# A nanobody on the helix and strand of a KaiB family protein

The binder covers a surface where a helix lies beside a β-strand, with loops around the rim. The target is a circadian clock KaiB family protein from Chromatiaceae, and the binder is a 122-residue nanobody. All structures and binding effects described here are computed, not measured.

Target sequence: MERIHSESSVVQELVIQLYIAGDSEQNQAVCQRVSEFIEAALRAPYRLDIIDVLDQPDLADLAHVLVTPTLVVRTADSERRLVGDLSDAVRFQFVLSTVGMGEE

Starting nanobody: QVQLQESGGGLVQAGGSLRLSCAASGSIFYLLLMGWYRQAPGKEREFVATISLVGRTNYADSVKGRFTISRDNAKNTVYLQMNSLKPEDTAVYYCAVSRTTTGDGRLVNPYWGQGTQVTVSS

A model of the two together, with the target as the first chain:
């Protein structure tokens, strides 16, 4: 009978949201760098959204984003944030590797 | 608002080549995923190719080795070089872009172009 373990076998998609404010050379570089870190680090399902808080202030409010840039990394039941300097690959890798720890 | 302008379609003989272009304008910052889809008469729109902001590409098996996707981030333009064209490549080709990318190249919340006709004669 095949329906005994269905819930534990579902692969959860990692949701990654990068909040920035406005169009600037610095913010474009942040988006490029974050994209590079994610594509180097992740082989599992993920979704990356870029959110400009000037265009979508309600989304930033709902997420409680007070400072940009802010990176939010989440699973169904856990969340990690990285605020400010997103150029540090080691901090970024640590956030990606630890966000799912509660799932074990 | 994102506006997409496709160009480069037309009529070509089998074995020939075409290059499609799609330029994005309007609120164009942070277009993470760009791609091409196509729709033949009487069929559903199908995936052709995508390219991420950092250049990671995905291709449908039916076009792999014959089509090459590329993008110019400074111009917010995506290209599709189509070589060794076959009559089954005949379709309307649609440009798609998104502020979302996924690891498997799924198209989420896309903006669509109006499409450009590609006709490959035998």
């Amino acid at each position: 009978m095949e329906r005994i373990h269905s819930e534990s076998s579902v692969v959860q998609e990692l949701v990654i949201q990068l909040y920035i404010a406005g169009d600037s050379e610095q913010n474009q570089a942040v988006c490029q760098r974050v994209s590079e870190f994610i594509e180097a680090a992740l082989r599992a399902p993920y979704r990356l959204d870029i959110i400009d808080v000037l265009d979508q202030p309600d989304l930033a409010d709902l997420a409680h984003v007070l400072v940009t840039p802010t990176l939010v990394v989440r699973t169904a039941d856990s969340e990690r944030r990285l605020v400010g300097d997103l150029s540090d690959a080691v901090r970024f890798q640590f956030v990606l590797s630890t966000v799912g720890m509660g799932e074990e | 608002q994102v506006q997409l302008q496709e160009s480069g379609g037309g009529l070509v003989q089998a074995g020939g080549s075409l290059r499609l272009s799609c330029a994005a304008s309007g609120s164009i910052f942070y277009l993470l995923l760009m791609g091409w889809y196509r729709q033949a008469p009487g069929k559903e729109r199908e995936f052709v190719a995508t390219i991420s902001l950092v250049g990671r590409t995905n291709y449908a098996d039916s076009v792999k080795g014959r089509f090459t996707i590329s993008r110019d981030n400074a111009k917010n333009t995506v290209y599709l070089q189509m070589n060794s064209l076959k009559p089954e490549d005949t379709a309307v080709y649609y440009c798609a872009v998104s502020r979302t990318t996924t690891g498997d190249g799924r198209l989420v919340n896309p903006y669509w172009g109006q499409g450009t006709q590609v006709t490959v004669s035998s």

Numbering runs sequentially along each chain and follows no antibody scheme. In the starting model, CDR1 meets the target's helix around Q28 and C31 and reaches across to I20 and I50. CDR2 lies farther along the helix, toward E39, while CDR3 pairs with the strand from Y46 to I50. Mutations are always in the binder, and each variant is made from, and compared with, the best design so far.

## CDR2 on the helix, CDR3 on the strand

The first variant is V54K/R56H/R99L, and it is predicted to impair binding severely. Originally, binder V54 rests on target S35, E36 and E39, R56 forms a salt bridge with E39, and R99 makes a backbone hydrogen bond to target I50. The variant cannot be placed reliably on the target, so its contacts are unknown and no single mutation can be blamed.

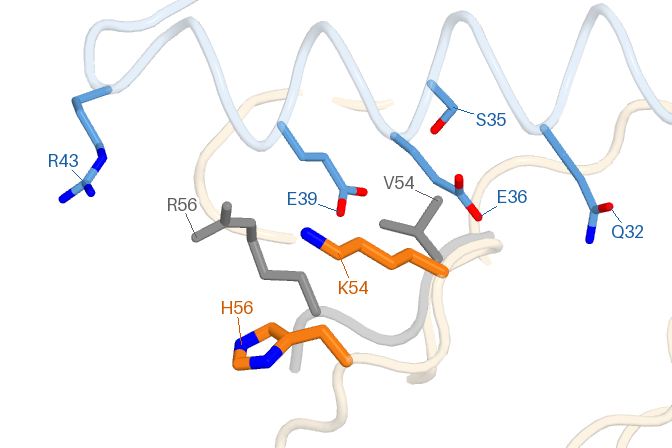
V54K and R56H near target Q32, S35, E36, E39 and R43, with old side chains in gray, new ones in orange and target residues in blue. Throughout, dashed lines are the polar contacts of just the one model drawn; the discussion ignores those that don't recur across predictions.

Introduce R99L alone and the prediction is a decline in binding. The backbone hydrogen bond to target I50 disappears, and the leucine only grazes L48, D49 and I50. Leucine has the same backbone groups as arginine, so the side chain probably affects how the loop settles against the strand.

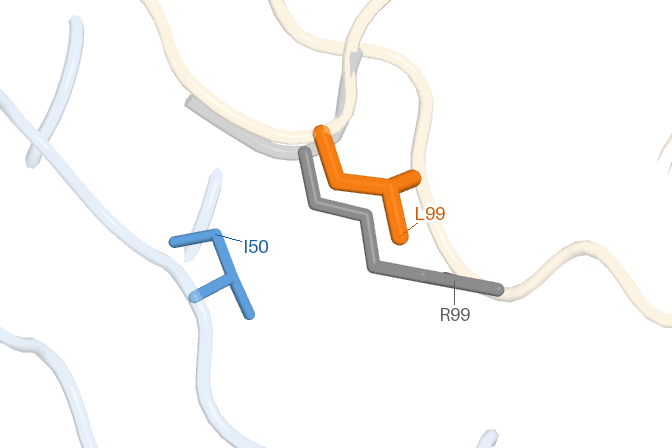
R99L beside target I50.

In predicted binding, the T102Q variant is impaired. Binder T102 lies against target R47, whereas the longer glutamine merely brushes E13 and Y46. Binder R106 also loses its salt bridge to target E13, and L53 its contact with target Q32. A compact side chain seems to fit better here.

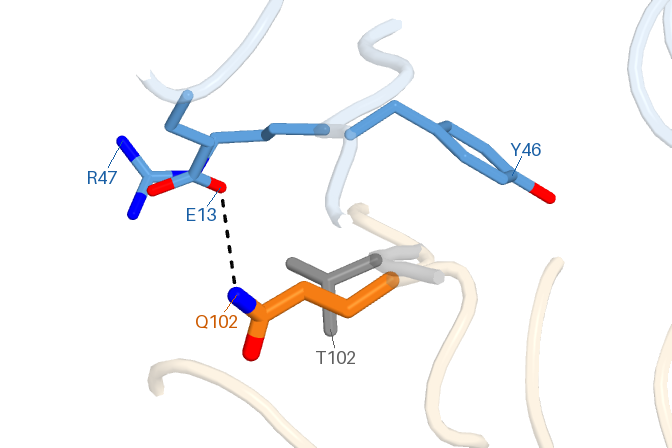
T102Q with target E13, Y46 and R47.

## CDR1 and the patch between helix and strand

Y30M leaves the modeled binder about as sticky as before. Binder Y30 covers target I20, N27, Q28, C31 and I50 and hydrogen bonds to the backbone of G22, while methionine makes no lasting contact. The tyrosine thus appears dispensable despite its broad footprint. The starting design remains the best so far.

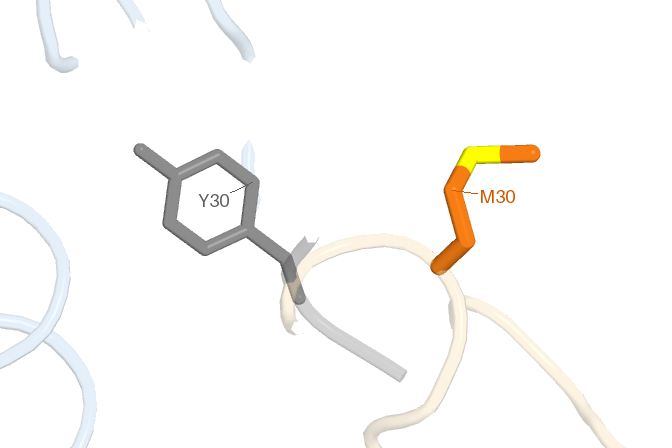
Y30M, with the old binder laid onto the new pose and no target residue close enough to draw.

With L32Q in place, the target is predicted to be engaged about as well as by the best design so far. Binder L32 touches target L48 and I50. Glutamine keeps I50 and trades L48 for a hydrogen bond to target S35, apparently an even exchange. Leucine stays.

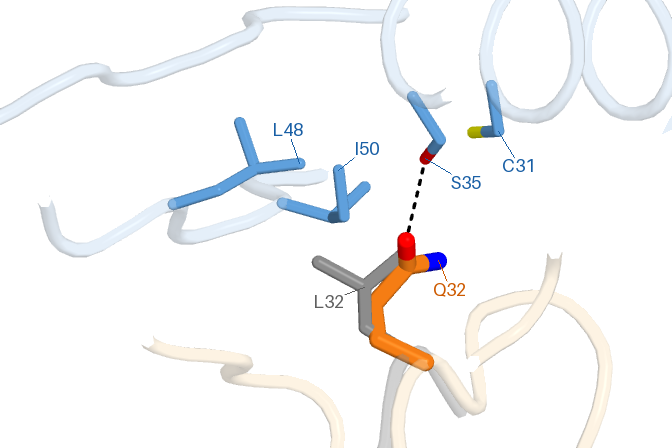
L32Q among target C31, S35, L48 and I50.

Next comes Y30E/G103S/L107F, which is predicted to enhance binding. Binder E30 gives up the tyrosine's contacts, and neighboring F29 now covers that patch, including target I20, C31 and I50. Binder S103 keeps the glycine's backbone bond to target Y46, adds a hydrogen bond to that residue's backbone, and nestles against P45 and Y46. Position 107 makes no sustained contact as either leucine or phenylalanine. The serine and the rearranged CDR1 are both plausible contributors, but neither is tested alone. All three mutations are carried forward.

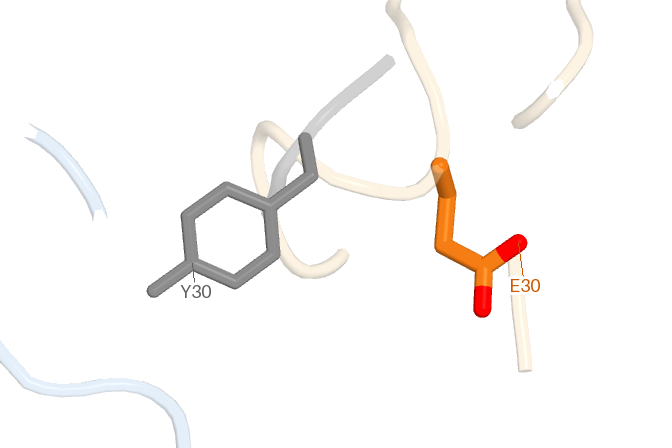
Y30E, with the old binder laid onto the new pose and no target residue near enough to appear.

Introduce I28Y/F29Y/R106Y and the model shows no real shift in binding. The pose does move. Binder position 28, which touched only target Q28, now spreads over D23, N27, Q28 and C31 and hydrogen bonds to the helix backbone. Binder Y29 leaves the helix, keeps target I20 and I50, and hydrogen bonds to D52. Binder Y106 swaps the salt bridge with target E13 for contact with R3 and H5. Gains and losses seem to cancel, and the variant is not kept.

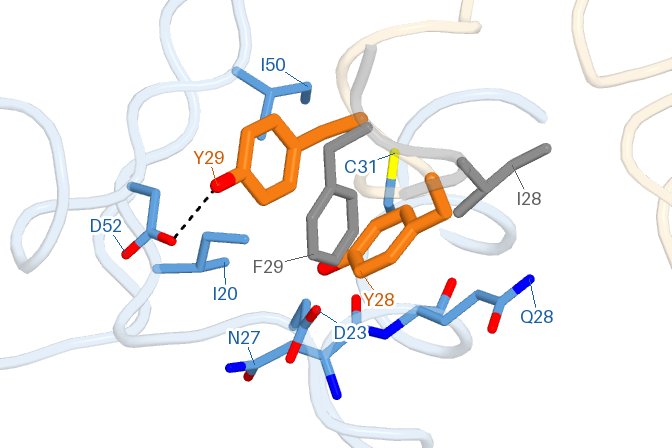
I28Y and F29Y with target I20, D23, N27, Q28, C31, I50 and D52.

## The strand pairing and the adjoining patch

Binding-wise, the T100S variant is predicted to be improved. Serine keeps the threonine's hydrogen bond to target D49 and now lies against D49 instead of R47. Next door, binder R99 pairs backbone to backbone with target I50 and gains a salt bridge to D55. Removing a methyl group while keeping the hydroxyl may let the loop seat more comfortably. T100S joins the best design so far.

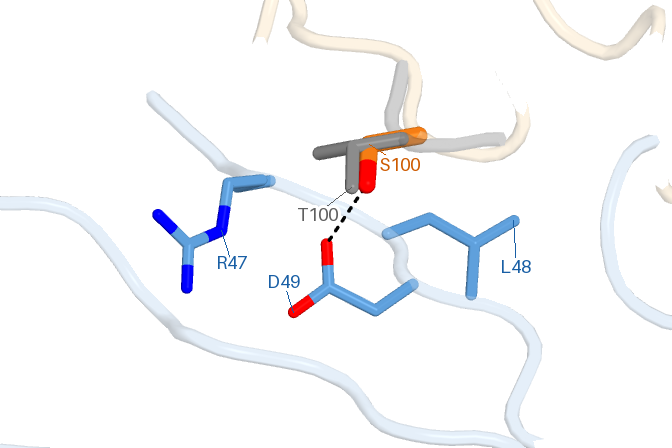
T100S beside target R47, L48 and D49.

R99G/S103M/V108G makes the modeled binder far less sticky. Binder G99 retains the backbone bond to target I50 but cannot form the salt bridge with D55. Binder M103 keeps its backbone pairing with target Y46 and reaches R43, but loses the serine's additional hydrogen bond. Binder G108 hardly reaches target R47, which the valine rested against. The two glycines may also loosen CDR3, though the effects cannot be separated.

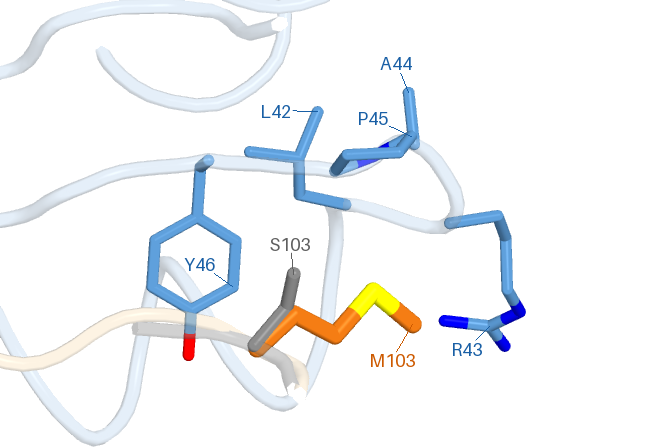
S103M with target L42, R43, A44, P45 and Y46.

With F29L in place, the target is predicted to be engaged better than by the best design so far. Leucine keeps the phenylalanine's contacts with target I20, D23, N27, Q28 and C31 but lets go of I50. Binder R99 now leans on I50, and binder S27 gains a hydrogen bond to target D23. The smaller hydrophobic side chain may fill the patch while leaving its neighbors room to settle. F29L is carried forward.

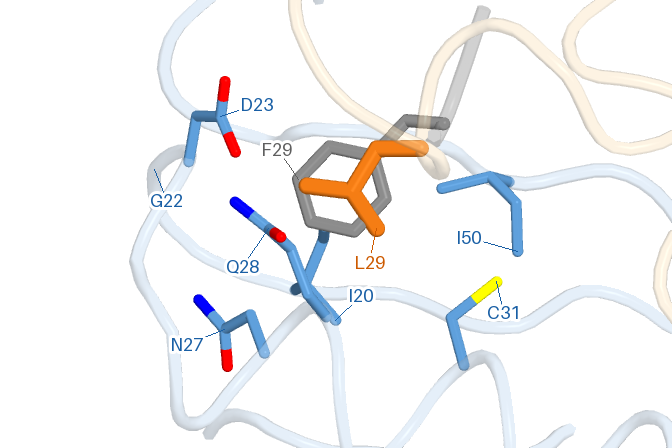
F29L among target I20, G22, D23, N27, Q28, C31 and I50.

The next variant modeled is T101I/D104E/R106T, and it appears to impair binding. Binder I101 keeps the threonine's backbone bond and contact with target L48, and position 104 has no stable contact before or after. Binder T106 loses the salt bridge to target E13. Elsewhere, binder L29, L32 and T102 slip off target Q28, C31 and R47, respectively, although binder S52 gains a hydrogen bond to target E39.

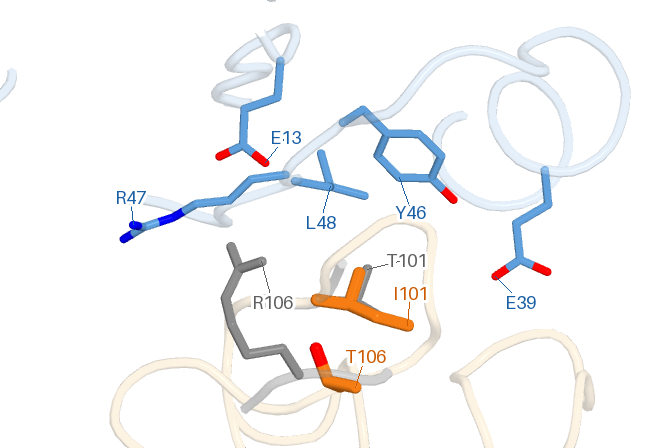
T101I and R106T with target E13, E39, Y46, R47 and L48.

Introduce T101I by itself and the prediction is a steep decline in binding. Its own contacts with target L48 are again preserved, but binder L32 loses target C31 and L48, and binder S27 loses its hydrogen bond to target D23. The extra bulk may disturb CDR1 in this setting. The contacts do not fully explain why the single mutation fares worse than the triple.

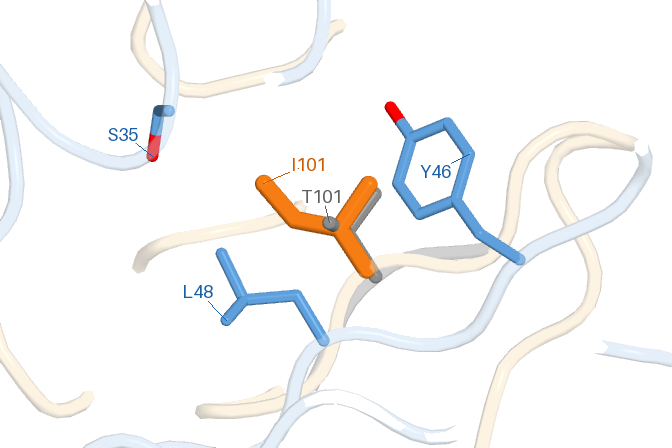
T101I with target S35, Y46 and L48.

## The rim of the interface

In predicted binding, the I28A variant is greatly impaired. Alanine still touches target Q28, as isoleucine does, so the visible changes lie with its neighbors. Binder L29 leaves target Q28 and C31 and picks up D52, and binder S27 loses its hydrogen bond to target D23. The isoleucine may help hold this version of CDR1 in shape.

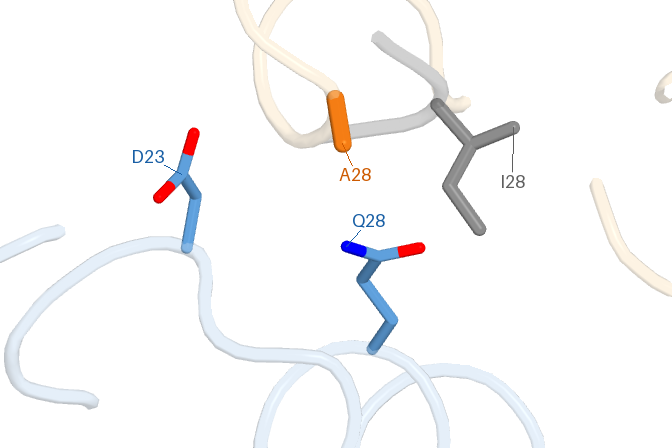
I28A near target D23 and Q28, with the old binder laid onto the new pose.

R106Q renders the binder less sticky in the model. The neutral glutamine loses the arginine's salt bridge to target E13 and finds no regular partner, and binder R99 no longer leans on target I50. The charge pair seems to be worth keeping.

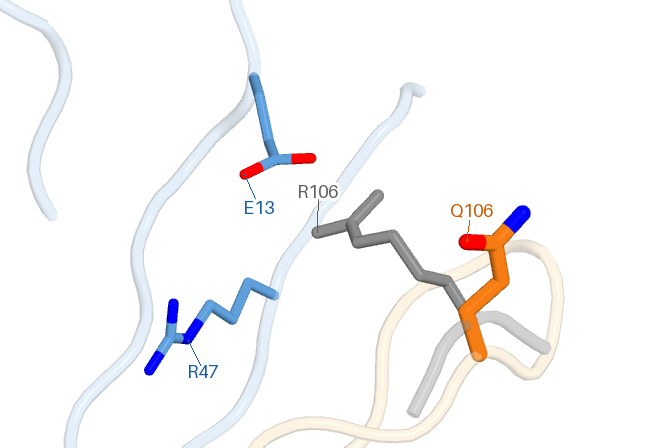
R106Q with target E13 and R47.

With S52G in place, the target is predicted to be engaged less well than by the best design so far. Binder S52 only skims target E39 at this stage, and glycine makes no consistent contact. Binder R99 again loses its resting place on target I50. Such small changes explain little, though glycine may make CDR2 more flexible.

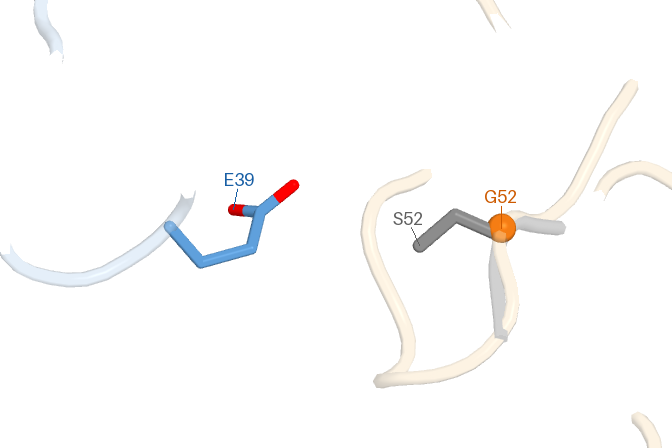
S52G near target E39.

Another combination is I28T/E30G/T101I, which is predicted to leave binding about the same. Binder T28 only lightly touches target D23 and Q28, G30 newly grazes target C31 and I50, and I101 retains its hold on target L48. Binder S27 switches its hydrogen bond from target D23 to D55, binder S52 bonds to target E39, and binder L32 again loses target C31. The CDR1 mutations evidently offset the cost of T101I, perhaps by letting that loop rearrange. The variant is not adopted.

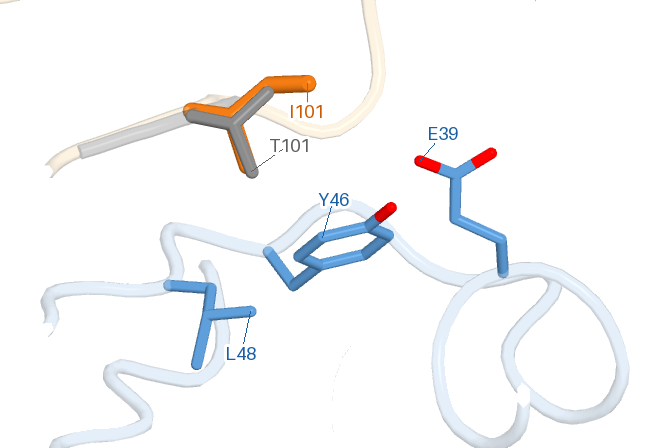
T101I with target E39, Y46 and L48.

Introduce R106W and what you get is a predicted decline in binding. Tryptophan gives up the salt bridge to target E13 and lies against R3, I4 and H5, while binder Y37 also picks up contacts with the target's N-terminal segment. Such ends are often flexible, and holding this one may not repay the lost charge pair.

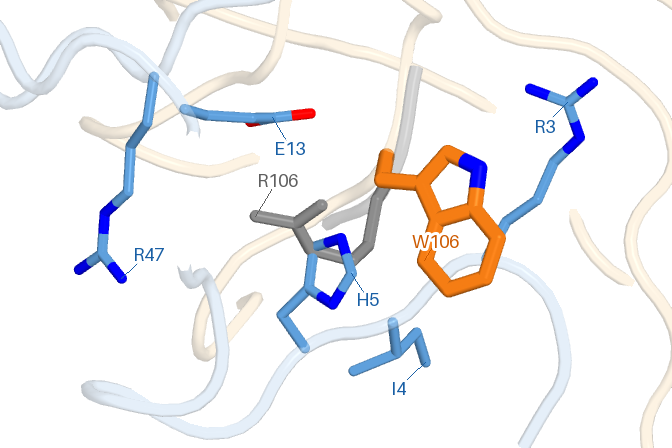
R106W with target R3, I4, H5, E13 and R47.

Binding-wise, the S27Y variant is predicted to be impaired. Binder S27 hydrogen bonds to target D23 and touches Q28. Tyrosine instead lies against target D23 and D52 and hydrogen bonds to D52, while binder L32 loses target C31. The large ring may nudge CDR1 out of its preferred position.

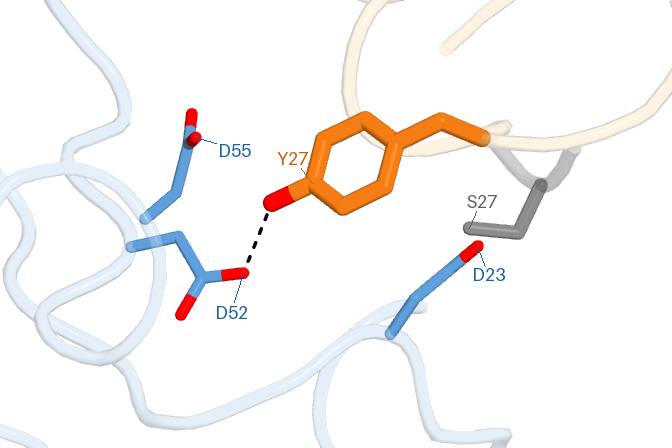
S27Y near target D23, D52 and D55, with the old binder laid onto the new pose.

## The whole interface

The best design overall carries F29L/Y30E/T100S/G103S/L107F. It is predicted to bind far better than the starting nanobody, and its interface is modeled with confidence.

Final nanobody: QVQLQESGGGLVQAGGSLRLSCAASGSILELLLMGWYRQAPGKEREFVATISLVGRTNYADSVKGRFTISRDNAKNTVYLQMNSLKPEDTAVYYCAVSRSTTSDGRFVNPYWGQGTQVTVSS

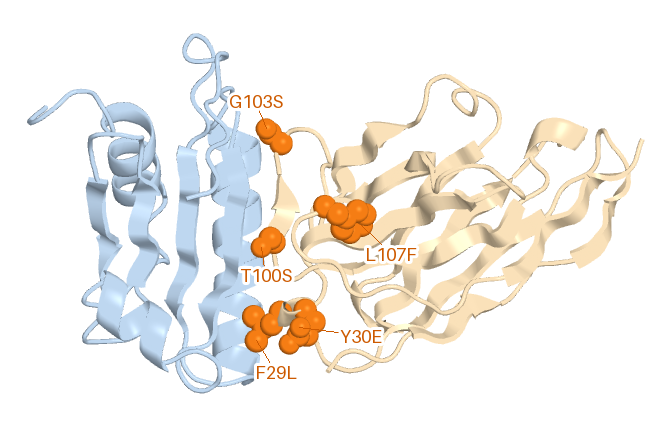
The final complex, with the target in pale blue, the binder in pale orange and the side chains that differ from the start as orange spheres.

Along the target's strand, the predictions favor a CDR3 that pairs its backbone with I50, L48 and Y46 through binder positions 99, 101 and 103. Small hydroxyl-bearing side chains suit binder positions 100 to 103, with serine at 100 bonding to target D49 and threonine at 102 resting on R47. Arginines at binder positions 99 and 106 meet the acidic target residues D55 and E13.

On the patch formed by target I20, C31 and I50, they favor moderately sized hydrophobic residues: leucine at binder position 29, supported by isoleucine at 28, with a small hydrogen-bonding serine at 27 facing target D23. Binder position 30 needs no aromatic ring, and 32 accepts leucine or glutamine. Binder L53, V54 and R56 cover the helix from target C31 to E39, although none is tested alone.

The predictions argue against removing either CDR3 arginine, putting alanine at binder position 28 or glycine at 52, and adding bulk at 27 or 102. Isoleucine at 101 breaks even only alongside changes in CDR1, and aromatic residues at 106 that reach the target's N-terminus bring no predicted gain.